The target is a TetR-type helix-turn-helix protein, from a family best known as bacterial transcriptional regulators. The site is a mostly helical surface where hydrophobic side chains lie among polar and charged ones.

Target sequence: MPDAGSQRSDALRNREAILQVAHDALAANPDASLNSIAKRAGVGAGTLYRHFPTREALILEVYRHDVGRLVGSVPDVLAAHADAPLDALRRWFTTLTAYVRLKHGLGDALNTAAAQEVVSETSVSVTAAVGQLLDACARAGATRPGLDPADVIMIISCLWRTPDTPEGAAQAARLLELAIDGFRP

The starting design, a minibinder of 63 residues: GKEEMRQDHLRLAREALEYVPEGSAVYLAIENAIYSAENEDDVFQWLFFSFHLRAILKKAKAQ

Modelled complex:
Amino acid sequence: MPDAGSQRSDALRNREAILQVAHDALAANPDASLNSIAKRAGVGAGTLYRHFPTREALILEVYRHDVGRLVGSVPDVLAAHADAPLDALRRWFTTLTAYVRLKHGLGDALNTAAAQEVVSETSVSVTAAVGQLLDACARAGATRPGLDPADVIMIISCLWRTPDTPEGAAQAARLLELAIDGFRP
Amino acid sequence: GKEEMRQDHLRLAREALEYVPEGSAVYLAIENAIYSAENEDDVFQWLFFSFHLRAILKKAKAQ
């Protein structure tokens, strides 16, 4: 009888699960269809469509979800590296780099005014997250104070263009260390 | 569309180069972003970088 309330709670949990399945599916195949994602998530196509009426809508919500998790991780990554906040910064940027590379193939789905708005809004949160990391590093004396998050992001972005191979990943790690050396007092 | 996003990004990046010291790490990063936009299709990066390019320009023009 009260299955509607239970199904609504399950639907909210299903939305999170759908977003995670979609993240994984799009990472493996940027052309993954809504139907294939619904199948992998164990939901009917109609259920998926009611949550995400278009492929673009799903991709934007996956992006929002992923950015939210990345930004929300800052306190935890700082706590895990309390004595070495540069390690927190390294870890966080490595995760950001992996995420940016993952989204490379989704560009055609994201060439709309709605996508521009979502990326702009979430970029505020990313900038704040970078600011929090830099502030922690500066307070610990690991970097000089007053580093601008936008400058740092632009410098780090060069790492995102190394080849997507083990050799490219090793190069990106070396380039990250050179950039961090440039941030020191 | 996508081509408009590319051109908006390129315009913004080229403007930002005028306010950043030549040869600085930020300057080289912006040059790399221009090259990428001219040779690759990566709308996420264009949108992401455009946000930060605007922040750089806002700071530079306030001085």

Nothing here is measured at the bench: structures and effects on binding all come from a model. Each candidate is made from the best design so far, the incumbent, and compared with it.

Problem: Binder K2, in helix 1, forms a salt bridge with target D108. What does K2N do?

Solution: Computed binding stays about level, and the incumbent stands. The asparagine gives up the bridge and only grazes target N111. An ion pair so near the chain's end, where helices often fray, is probably worth little.

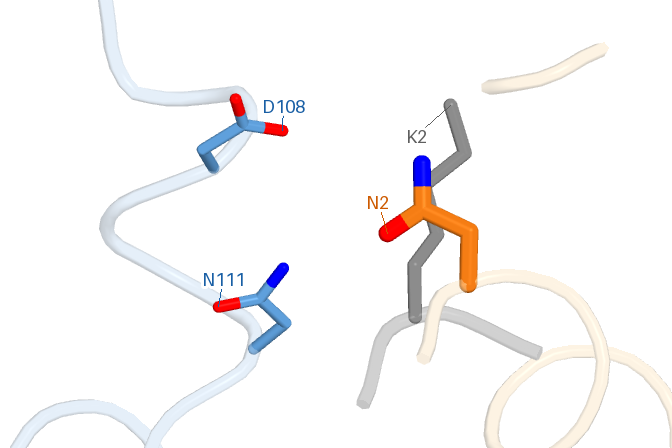
K2N, with the old side chain in gray, the new one in orange, and target D108 and N111 in blue. Dashes in these pictures mark polar contacts in a single prediction; only those that persist from model to model count as bonds in the text.

Problem: Binder A25, in helix 2, rests against target I155. How does A25L fare?

Solution: It is predicted to make little difference and is not kept. Leucine still meets only target I155, so its extra carbons apparently find no new partner.

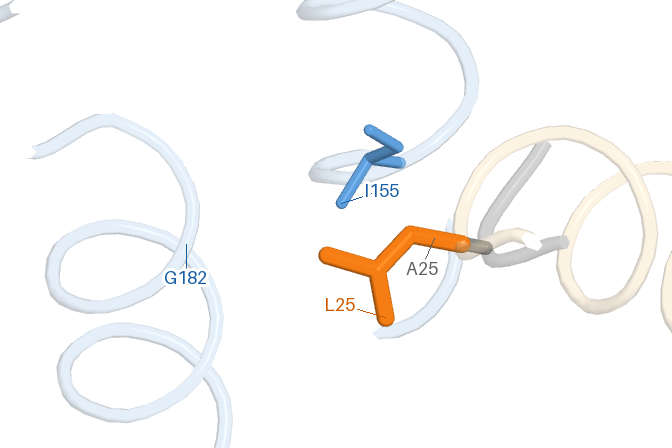
A25L beside target I155 and G182.

Problem: Binder H52, in helix 3, lies against target I153 and M154. What follows from H52W?

Solution: Computed binding hardly moves, so histidine stays. Tryptophan keeps both partners, adds target S123, V126 and A150, and hydrogen bonds to target T127. Meanwhile binder F48 loses target V126 and I153, and binder F49 loses target M154. The larger ring's gains may be cancelled by its neighbours' losses.

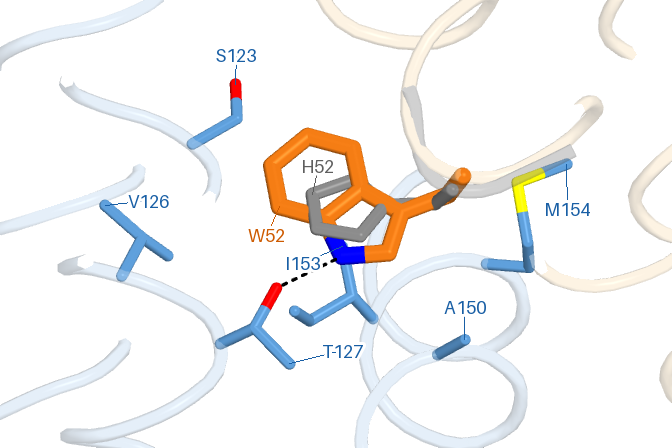
H52W among target S123, V126, T127, A150, I153 and M154.

Problem: Binder K59, late in helix 3, makes a salt bridge to target D148. Does K59R matter?

Solution: Computed binding goes up, and this candidate becomes the incumbent. Arginine bridges to both target D148 and D151. Its broad guanidinium group can engage two carboxylates more readily than lysine's amine, which likely explains the gain.

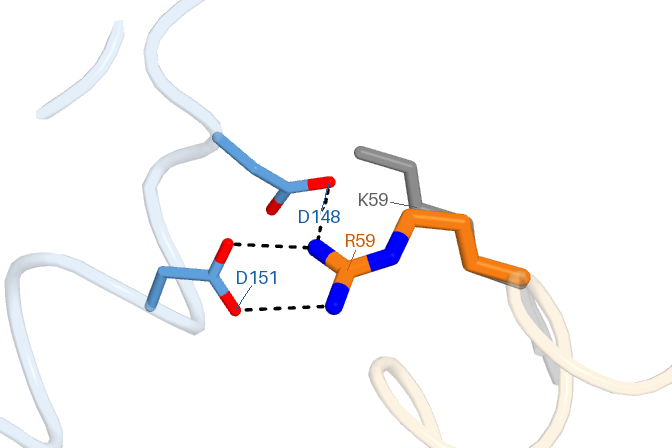
K59R with target D148 and D151.

Problem: In binder helix 3, F48 touches target V126, I153 and W160, F51 covers target S120, S123 and V124, and R59 pairs with the two target aspartates. What happens with F48I, F51R and R59K together?

Solution: The combination is predicted to diminish binding sharply and is dropped. The model cannot place this binder reliably, so there are no new contacts to read. Removing two aromatic rings, introducing a charge and undoing the arginine edit could each contribute, and none can be singled out.

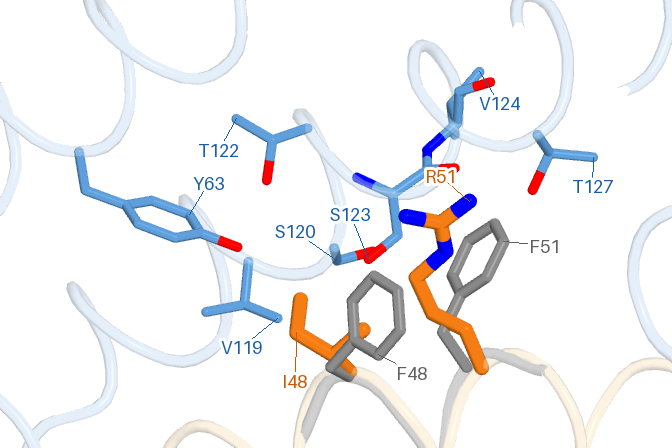
F48I and F51R laid onto the incumbent's pose, near target Y63, V119, S120, S123 and V124.

Problem: Take binder F48 alone, set against target V126, I153 and W160. What is the effect of F48D?

Solution: Computed binding goes down, and phenylalanine remains. Aspartate trades those hydrophobic partners for a hydrogen bond to target S123. Elsewhere, binder I30 gains target M154 and binder M5 loses target N111. The hydrogen bond probably cannot repay the lost packing and the cost of placing a charge in oily surroundings.

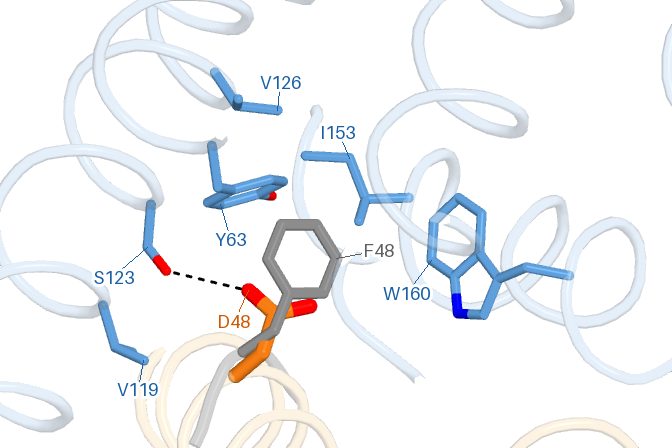
F48D with target S123, V126, I153 and W160.

Problem: Return to binder H52, next to target I153 and M154. How does H52L compare?

Solution: It brings a large fall in computed binding and is set aside. No dependable bound arrangement emerges. Since tryptophan is tolerated here, the position may need a flat ring or a hydrogen-bonding nitrogen, and leucine has neither.

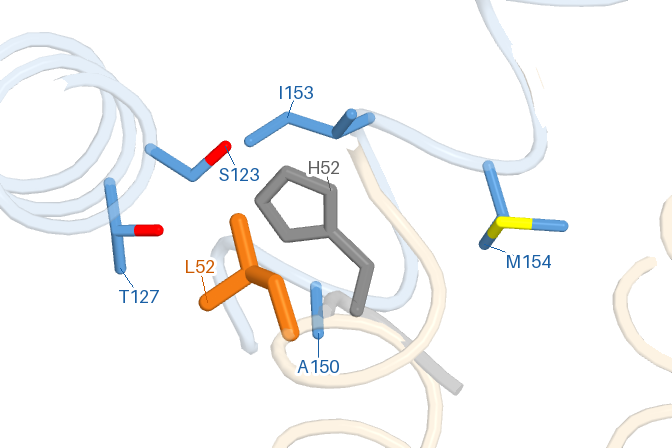
H52L laid onto the incumbent's pose, with target T127, A150, I153 and M154.

Problem: The ring of binder F48 still meets target V126, I153 and W160. What about F48M?

Solution: Predicted binding is essentially unchanged, as is the incumbent. Methionine retains only target W160, while binder H52 picks up target A150. Read alongside F48D, this suggests that a sizeable hydrophobic side chain matters more here than aromaticity.

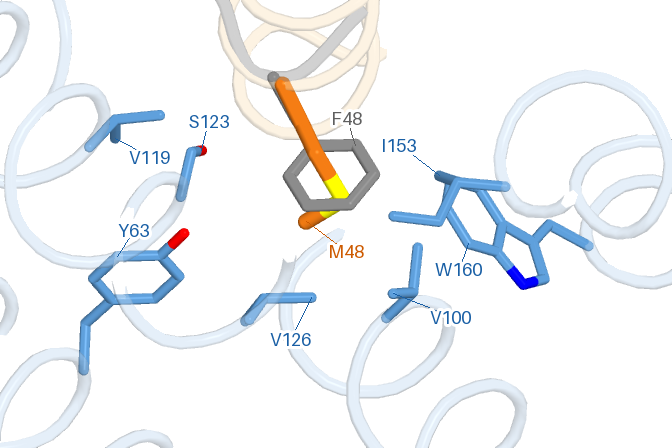
F48M among target Y63, V100, V126, I153 and W160.

Problem: Binder A29, in helix 2, touches target M154. What comes of A29I?

Solution: Computed binding goes down steeply, so alanine is retained. Isoleucine touches target M154 and I155, and binder Q45 gains target W160. However, binder A25, V26 and F49 lose target I155, D151 and W160, respectively. A bulky, branched residue at this close approach plausibly wedges its neighbours away.

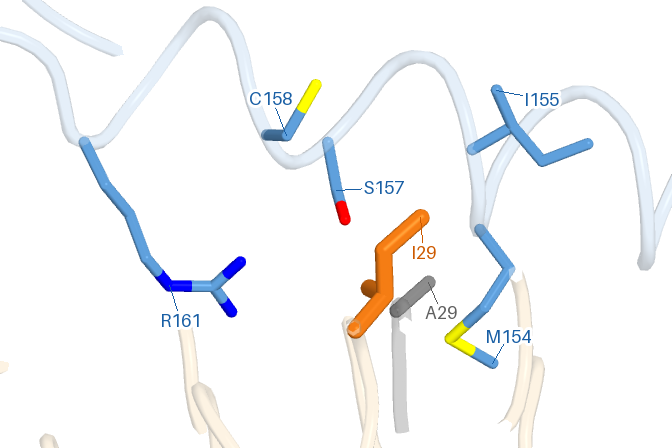
A29I near target M154, I155, S157, C158 and R161.

Problem: Binder L53, within helix 3, only brushes target M154. Where does L53P leave the design?

Solution: The edit is predicted to diminish binding greatly and is discarded. The model finds no trustworthy placement. Proline lacks the backbone NH that a helix needs for hydrogen bonding, so it likely distorts the helix carrying much of the interface.

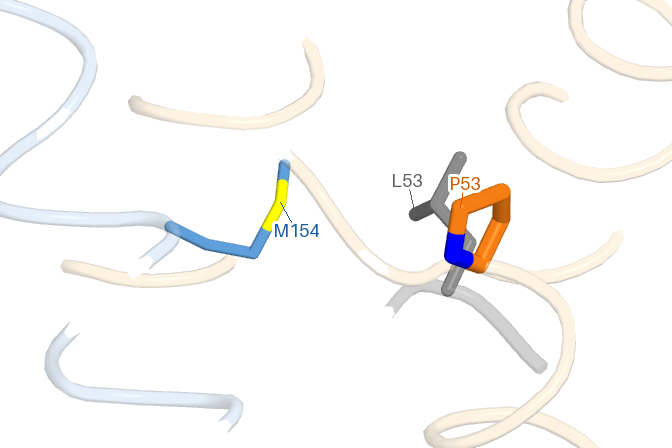
L53P laid onto the incumbent's pose, beside target M154.

Problem: Binder H52 continues to contact target I153 and M154. What should we expect from H52M?

Solution: Computed binding drops a long way, and histidine is kept. The bound geometry is too uncertain to interpret. Flexible methionine fares like leucine, strengthening the inference that hydrophobicity alone is insufficient here. Histidine and tryptophan share both an aromatic ring and a ring NH, so these candidates cannot tell us which feature matters.

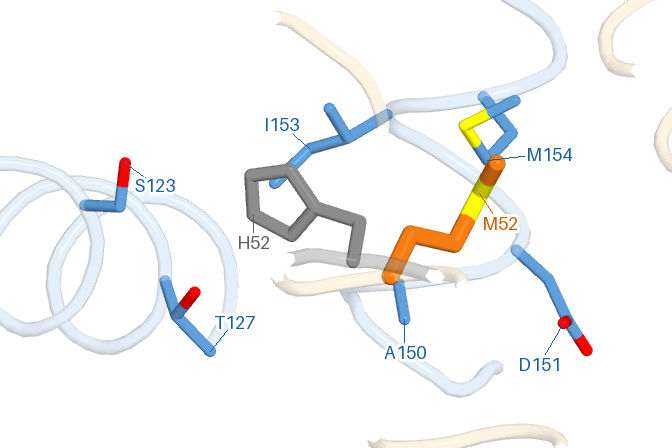
H52M laid onto the incumbent's pose, with target A150, D151, I153 and M154.

Problem: Binder F49, in helix 3, sits against target M154, S157 and W160. What does F49G bring?

Solution: It is predicted to boost binding greatly, giving a new incumbent. Glycine merely skims target M154, but binder A29 now reaches target I155 and binder Q45 meets target R161, while binder L47 loses target A115. Perhaps the ring holds the surfaces apart and its removal lets them settle together. A residue with several contacts can still be in the way.

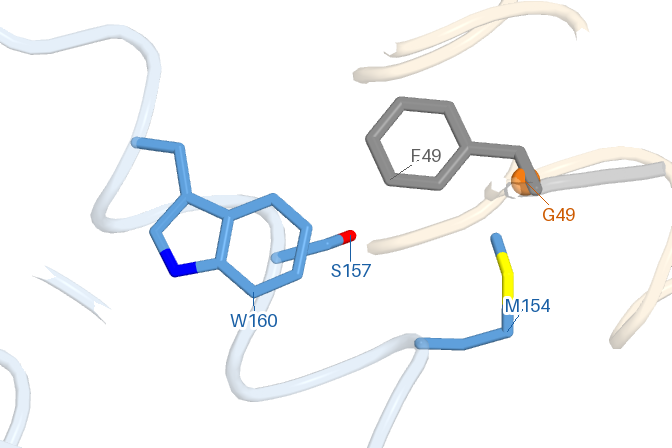
F49G with target M154, S157 and W160.

Problem: Binder M5, in helix 1, contacts target N111 and Q116. In binder helix 3, F44 meets target Y63, V100 and L110, and F51 meets target S123 and V124. How do M5G, F44P and F51G act together?

Solution: Computed binding goes down heavily, and none is carried forward. No convincing complex is modelled. Lost hydrophobic packing and less stable helices are both plausible causes, but the share of each edit is unknown.

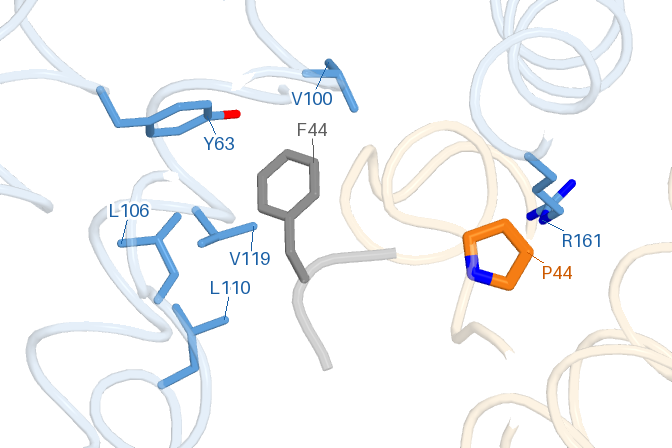
F44P laid onto the incumbent's pose, among target Y63, V100, L106, L110 and V119.

Problem: Binder I30, in helix 2, makes glancing contact with target M154. What results from I30V?

Solution: The prediction is diminished binding, so isoleucine stays. Valine touches target M154 just as lightly, and binder F51 gains target S120. These contacts do not explain the decline.

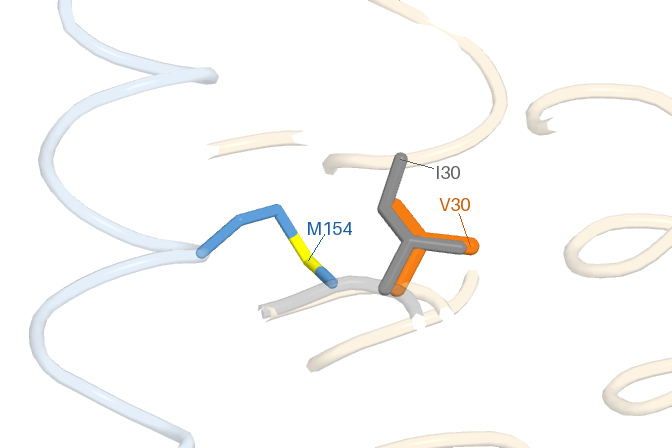
I30V beside target M154.

Problem: In binder helix 2, A25 touches target I155, V26 touches target D151, and Y35 has no lasting target contact. What do A25M, V26L and Y35E do as a set?

Solution: Together they send computed binding up, and all three are kept. Binder M25 holds target I155 and extends to G182 and F183, while binder L26 adds target M154 to D151. Binder E35 has no steady partner either. Further off, binder F48, F51 and H52 gain target V126, S120 and A150, respectively. Wider hydrophobic coverage is a likely reason, although no edit is tested alone.

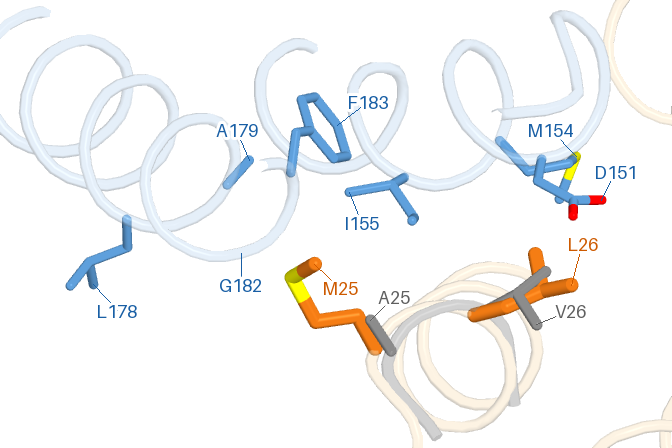
A25M and V26L with target D151, M154, I155, G182 and F183.

This last candidate is the best overall. It carries A25M, V26L, Y35E, F49G and K59R, its interface is modelled with confidence, and its computed binding is far above that of the start.

Final sequence: GKEEMRQDHLRLAREALEYVPEGSMLYLAIENAIESAENEDDVFQWLFGSFHLRAILKRAKAQ

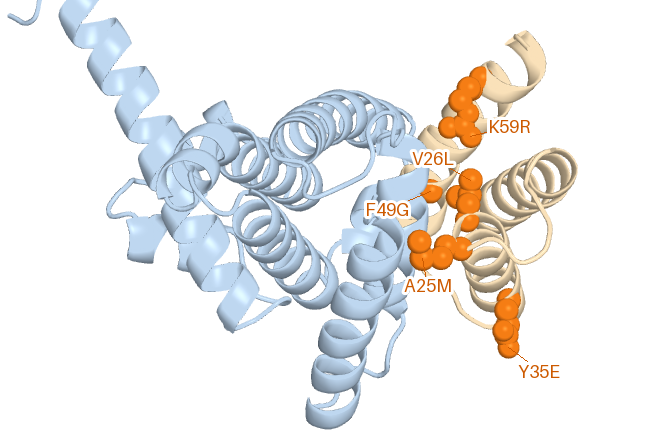
The whole final complex, with the target in pale blue, the binder in pale orange, and side chains that differ from the start as orange spheres.

What, then, does this target want from a binder? The predictions favor an intact helix 3 with a largely hydrophobic face. Binder F44 lies against target Y63, V100 and L110, binder L47 against target Q116 and V119, and binder F51 against target S120, S123 and V124, though none of these is edited alone. Binder position 48, facing target V126, I153 and W160, accepts phenylalanine or methionine. Binder position 52, by target I153 and M154, favors histidine or tryptophan. Glycine is preferred to phenylalanine at binder 49, and arginine to lysine at binder 59, opposite target D148 and D151.

On binder helix 2, the predictions favor a small residue at 29 and isoleucine over valine at 30. Methionine at 25 and leucine at 26, favored as a set with E35, spread over the patch around target M154, I155 and F183. The polar binder residues N32 and Q45 complete the modelled interface with hydrogen bonds to target R161.

The choices to avoid in the binder, according to the same predictions, are aspartate at 48, leucine or methionine at 52, proline within helix 3 at 53, and bulk at 29 or 49, where the two surfaces seem to need a close approach.